User: The target is the putative protein export protein SecD from Mycobacterium: MSATAIARLTSAILLGALSCGCHTTQHPAAPTPSSATTSTTPSVAPAPRIAPLPVRPVEKSQPTSPDKCPAVDPVAPAPPANVLVTCDLARTTRYTLGPETTRLELTRVDAPKPLTSDFYQVILTMDPASATAWAAFTAAHPHAHIAFVRDDLVLEAPMIENQVTSGQIALTTQTAQAAAQLAQLAGRPA

The starting design is a 65-residue minibinder: QSFEEMIKEIKKKIKKLKKLIKFLSSKKKSDEDYKQVFFNLRNRLQEYERFLKEYLKEMKKKEID

Computed backbone of the complex, before any changes:
């Protein structure tokens, strides 16, 4: 009789219902964080403190591979007065760094911003006193190579071409994953 | 990592850096943010080009011995 035929289709119906969990392309589309923009008025929570950022002179740089990078101990970073031999985050360059010349107080580390599909920038903002000290340092040391260091790793090691008066440092890296790591290390809470 | 792999990787990084520097030059921006990025990228390009020369010299030494 007819009712039996409908019962046999039950399993097929469940299949169809499951594909509806589709809505399928949900979304994918990853829409981003469209909701993230609703907070134009930030909460009053105090901004977290960022650990000061060591700056060391670059005495030497040489090409390397990951197996030639010294081990780092984030719990026991090298003393400020010591020479530090270490690598950058990408482990393509090994540096010999002199003693710390200064530590920069940061007020903000921006989220990574894509410049192209595989290049990112991360902006660090200093407090006013550090911005003044950095402007004086960069004016006094044209063409010096320096490294921004966190946890005994080099975040970037630029040459000073001109005095920096903006109170900001722009770091760059190649992959989205490396950019996220860079921002986390630079913004490490105190 | 063989020298050949390291040379290939550094050449890719050099190519990407040159493309990014060209892109930033074409945006006609002179504000402070782009100046720092541009300087940093040029410095990194110089370092990578020096490293490539060093790798090529090391590879030639291997062939000669």
């Amino acid at each position: 009789m007819s009712a039996t035929a409908i019962a046999r289709l039950t399993s097929a119906i469940l299949l169809g219902a499951l594909s509806c969990g589709c809505h399928t392309t949900q979304h994918p589309a990853a829409p981003t964080p469209s909701s993230a923009t609703t907070s134009t008025t930030p909460s009053v929570a105090p901004a977290p403190r960022i650990a000061p950022l060591p700056v060391r002179p670059v005495e030497k740089s040489q090409p390397t591979s990951p197996d030639k990078c010294p081990a780092v101990d984030p719990v026991a970073p090298a003393p400020p007065a010591n020479v530090l031999v270490t690598c950058d985050l990408a482990r393509t360059t090994r540096y010999t760094l002199g003693p710390e010349t200064t530590r920069l107080e940061l007020t903000r580390v921006d989220a990574p911003k894509p410049l192209t599909s595989d290049f990112y920038q991360v902006i660090l903002t200093m407090d006013p006193a550090s911005a003044t000290a950095w402007a004086a340092f960069t004016a006094a040391h044209p063409h010096a190579h320096i490294a921004f260091v966190r946890d005994d790793l080099v975040l970037e090691a630029p040459m000073i071409e001109n005095q920096v008066t903006s109170g900001q440092i722009a770091l760059t890296t190649q992959t989205a994953q490396a950019a996220a790591q860079l921002a986390q290390l630079a913004g490490r809470p105190a | 990592q063989s020298f050949e792999e390291m040379i290939k990787e550094i050449k890719k990084k050099i190519k990407k850096l040159k493309k990014l520097i060209k892109f930033l030059s074409s945006k006609k921006k002179s504000d402070e943010d782009y100046k720092q990025v541009f300087f940093n990228l040029r410095n990194r390009l110089q370092e990578y080009e020096r490293f490539l020369k060093e790798y090529l010299k090391e590879m030639k030494k291997k062939e000669i011995d």

How does it sit on the target?

Expert: It uses two helices. Helix 1 rests against target Thr92 and Phe119. Helix 2 makes most of the contacts, running from target Ser166 and Ala170, past Met159, to the patch around Ser61 and Pro63. All structures and outcomes here are computed, with no laboratory measurement behind them.

User: Binder Leu20, in helix 1, lies against target Phe119. What is the expected affinity change for L20D?

Expert: A decrease. The variant has no reliably predicted placement, probably because a charged carboxylate is a poor substitute for leucine beside an aromatic ring.

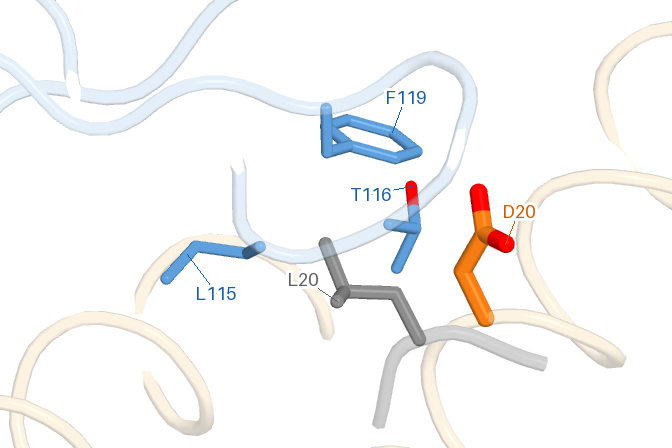
L20D near target Leu115, Thr116 and Phe119, with the old side chain gray, the new one orange and target residues blue. In every panel, a dashed line is a polar contact in that particular model; a bond that most other predictions lack is treated as absent in the text.

User: Binder Glu47, in helix 2, hydrogen-bonds to target Ser61. Would you expect E47Q to help engagement?

Expert: No, it is predicted to hinder it, and the docking becomes uncertain. Glutamine is similar in size but neutral, so the serine hydroxyl may prefer a charged acceptor.

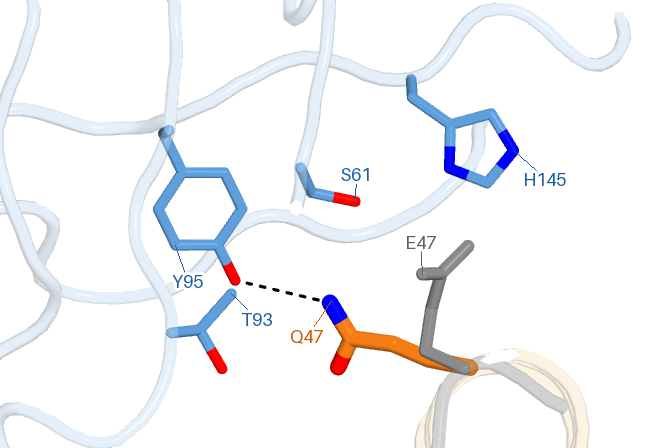
E47Q with target Ser61, Thr93, Tyr95 and His145.

User: Binder Glu32, early in helix 2, touches target Ser166. After E32D, is binding more or less avid?

Expert: More avid, the predictions suggest. Asp32 hydrogen-bonds to Ser166, perhaps because the shorter side chain positions the same charge better. This variant becomes the current lead.

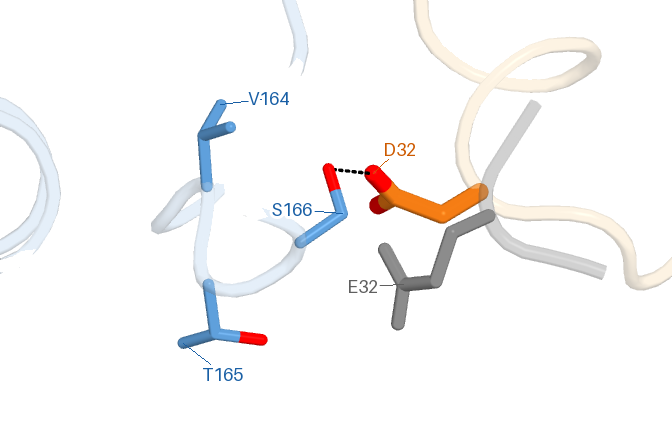
E32D with target Val164, Thr165 and Ser166.

User: Binder Lys13, in helix 1, leans on target Thr92. Tell me whether K13I binds better or worse than the current lead.

Expert: Worse, as modelled. Ile13 still meets Thr92, but the binder shifts. It gains contacts with target Pro63 and Thr64 and a hydrogen bond from its Tyr48 to Thr92. Meanwhile its Leu17 leaves target Phe119, and its Gln36 loses hydrogen bonds to the target backbone. The trade appears unfavorable.

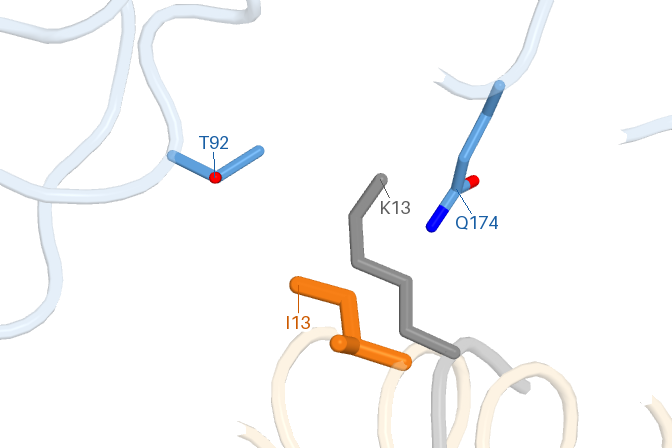
K13I with target Thr92 and Gln174.

User: Binder Phe51, in helix 2, nestles against target Ser61, Gln62, Pro63 and Thr93. What affinity change is expected for F51R?

Expert: A large predicted decrease, with no dependable binding arrangement. Flexible, charged arginine probably cannot reproduce the ring's nonpolar packing against proline and its neighbors.

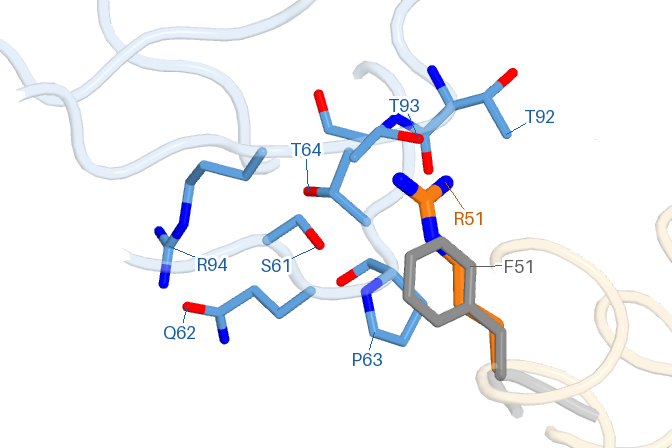
F51R, laid onto the earlier design's pose, with target Ser61 to Thr64 and Thr92 to Arg94.

User: Would you expect F51H, which puts a different ring on that patch, to help?

Expert: No, it is expected to hinder engagement severely, and the binder's position is again unclear. Histidine is smaller and more polar, so aromatic character alone seems insufficient.

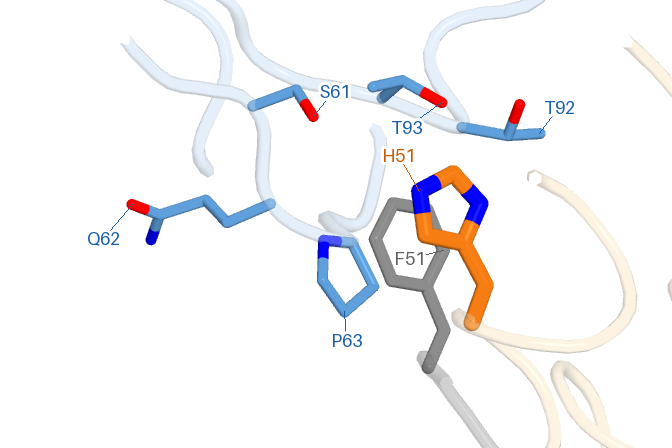
F51H with target Ser61, Gln62, Pro63, Thr92 and Thr93.

User: Binder Gln1, in the terminal loop, grazes target Ser65 and Pro66. After Q1Y, is binding more or less avid?

Expert: Less avid, by prediction. Tyr1 settles against Ser65, but binder Leu17 loses target Phe119, and binder Gln36 loses its bonds to the target backbone. The added contact at the tip may not repay those losses.

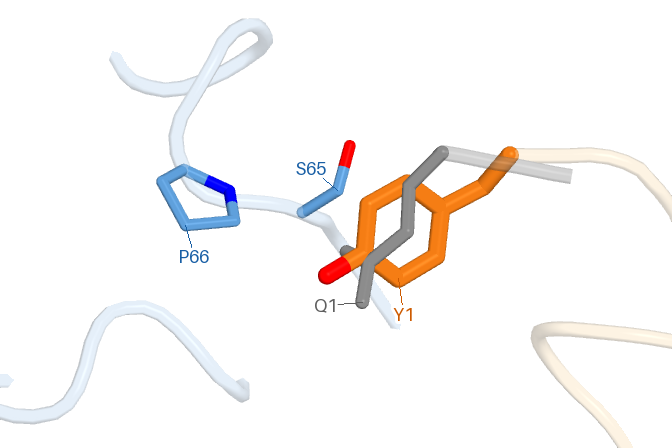
Q1Y with target Ser65 and Pro66.

User: Binder Gln36, in helix 2, touches target Ala170 and hydrogen-bonds to the backbone there and at Gln168. Is Q36Y better or worse than the current lead?

Expert: Far worse in predicted binding. Tyr36 finds no lasting contact, and binder Tyr48 comes away from target Thr92. A bulky ring probably cannot replace an amide that can both donate and accept hydrogen bonds along a strand.

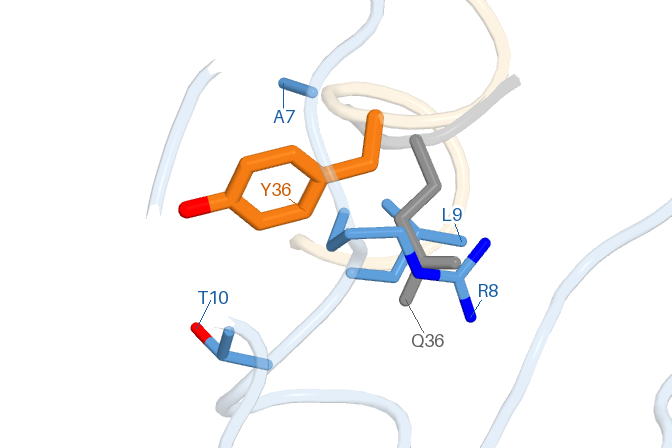
Q36Y, with the old binder laid onto the new pose, near target Ala7, Arg8, Leu9 and Thr10.

User: Returning to binder Phe51 and its patch around target Pro63, what is the expected affinity change for F51T?

Expert: A large decrease, and no convincing placement emerges. Threonine is probably too short to cover the patch. Together with arginine and histidine, it suggests a need for a broad hydrophobic face.

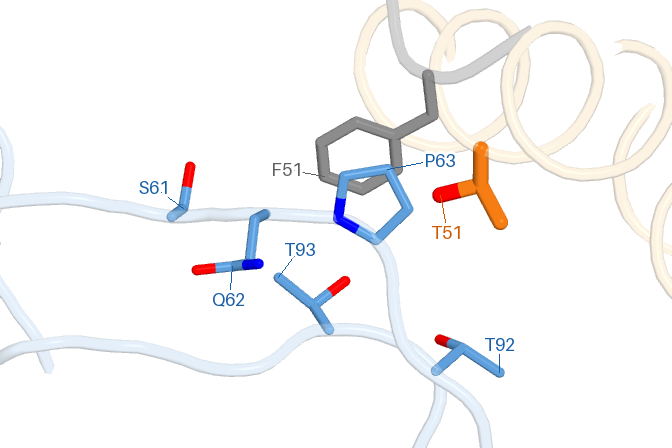
F51T with target Ser61, Gln62, Pro63, Thr92 and Thr93.

User: Binder Arg44, in helix 2, forms a salt bridge with target Glu156 and a hydrogen bond with Thr172. Would you expect R44I to help?

Expert: No, predicted engagement falls sharply, leaving the docking unresolved. Isoleucine offers neither the charge nor the hydrogen-bond donors, which likely explains the loss.

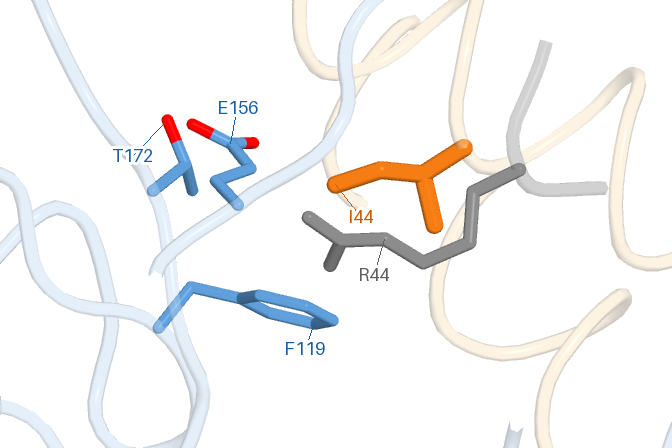
R44I with target Phe119, Glu156 and Thr172.

User: Consider binder Gln36 again, bonded to the backbone of target Gln168 and Ala170. After Q36R, is binding more or less avid?

Expert: Much less avid, as computed. Arg36 only brushes Ala170, and binder Tyr48 again loses target Thr92. Like tyrosine, arginine is larger and lacks the amide, so both size and bonding geometry may matter.

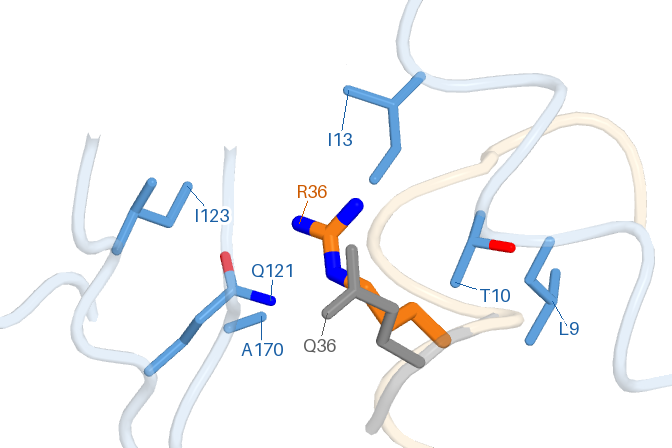
Q36R, with the old binder laid onto the new pose, near target residues including Gln121, Ile123 and Ala170.

User: Binder Asn43, midway along helix 2, contacts target Met159. Tell me whether N43F binds better or worse than the current lead.

Expert: Better, in the predictions. Phe43 spreads across target His145, Pro158 and Met159, whose rings and nonpolar surfaces plausibly suit phenylalanine. The gain comes even though binder Gln36 loses its backbone bonds in this model. The current lead now carries E32D+N43F.

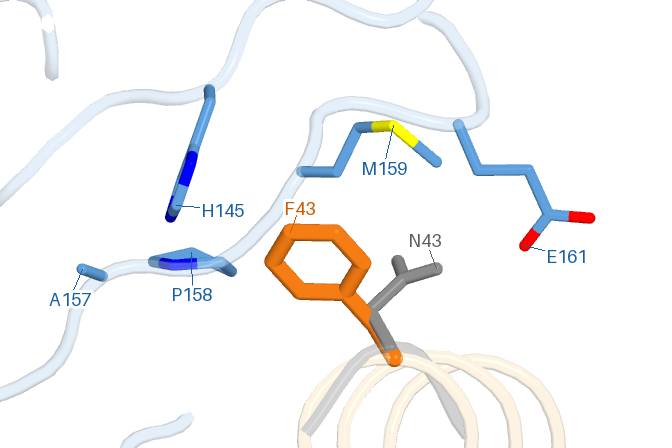
N43F with target His145, Ala157, Pro158, Met159 and Glu161.

User: Binder Asp33, in helix 2, has no consistent target partner. What is the expected affinity change for D33I?

Expert: A large predicted increase. Ile33 fits against target Ile123, Gln168 and Ala170, probably burying strand surface that a carboxylate suits poorly. Binder Lys16 also gains contact with target Phe119, and binder Asp32 touches and hydrogen-bonds to target Ser166, while binder Phe39 leaves target Met159. D33I joins the current lead.

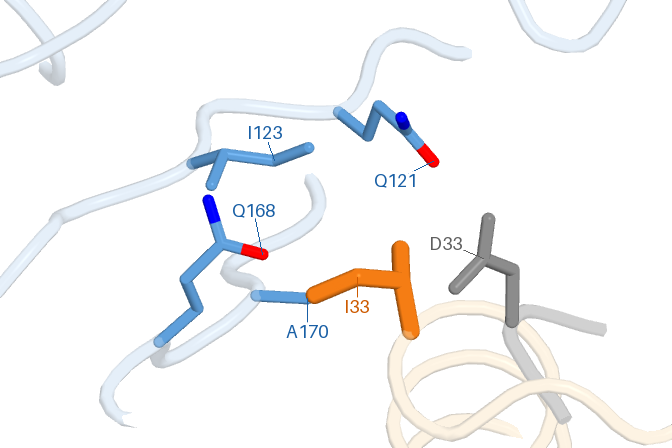
D33I with target Gln121, Ile123, Gln168 and Ala170.

User: Binder Glu9, in helix 1, also lacks a regular partner. Would you expect E9V to help?

Expert: No, modelled engagement seems unaffected. Val9 makes no stable contact either, which may be why, although binder Met6 now reaches target Ser65. The replacement is not kept.

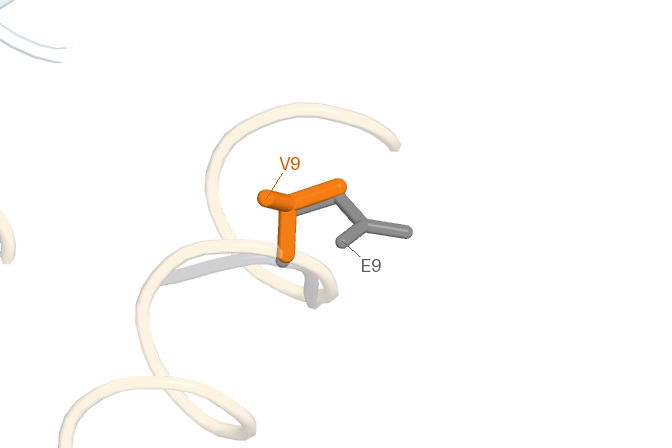
E9V, with no target residue close enough to draw.

User: Binder Lys35, in helix 2, makes no persistent target contact. After K35L, is binding more or less avid?

Expert: Apparently neither; predicted binding is about equal. Leu35 just skims target Asn162, presumably burying too little to matter. The current lead keeps Lys35.

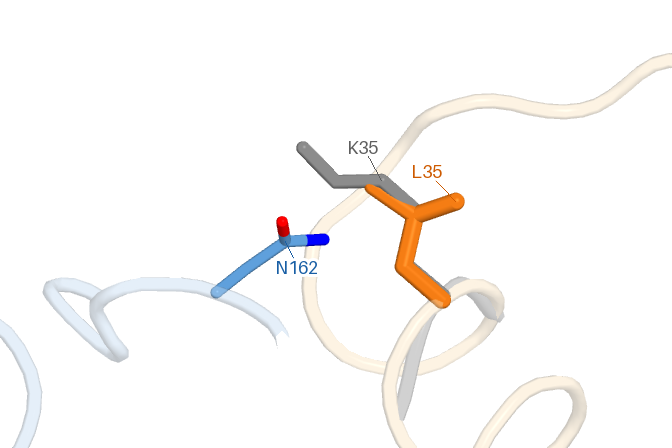
K35L with target Asn162.

User: Which design comes out best overall?

Expert: The one carrying E32D+D33I+N43F: QSFEEMIKEIKKKIKKLKKLIKFLSSKKKSDDIYKQVFFNLRFRLQEYERFLKEYLKEMKKKEID

It is predicted to bind far better than the starting design. Its interface is modelled with confidence and includes the bonds from binder Gln36 to the backbone of target Gln168 and Ala170.

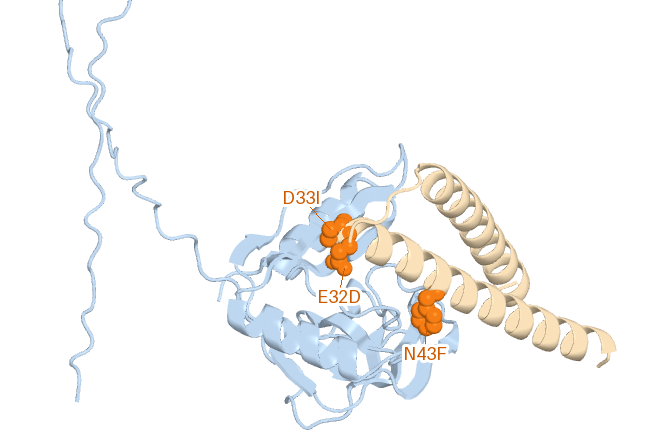
The whole final complex, with the target pale blue, the binder pale orange and the side chains changed by E32D+D33I+N43F as orange spheres.

User: What does this target want from a binder?

Expert: The predictions favor a helix 2 that mixes hydrophobic packing with well-placed polar groups. The packing comes from a branched aliphatic side chain at binder position 33, against target Ile123 and Ala170, and from phenylalanines at 43 and 51, against the patches around target Pro158 and Pro63.

Among the binder's polar residues, they favor a short acid at 32 for target Ser166, glutamine at 36 for the strand backbone, arginine at 44 for target Glu156 and Thr172, and glutamate at 47 for target Ser61. On helix 1, they favor keeping Lys13 by target Thr92 and Leu20 by target Phe119.

They argue most strongly against polar or charged replacements at binder position 51, bulkier residues at 36 and a hydrophobic swap at 44. An acid at 20, a neutral amide at 47, isoleucine at 13 and tyrosine at 1 also fare worse. Extra hydrophobicity is expected to pay where it meets a matching surface, and to do little at positions such as 9 and 35, which scarcely reach the target.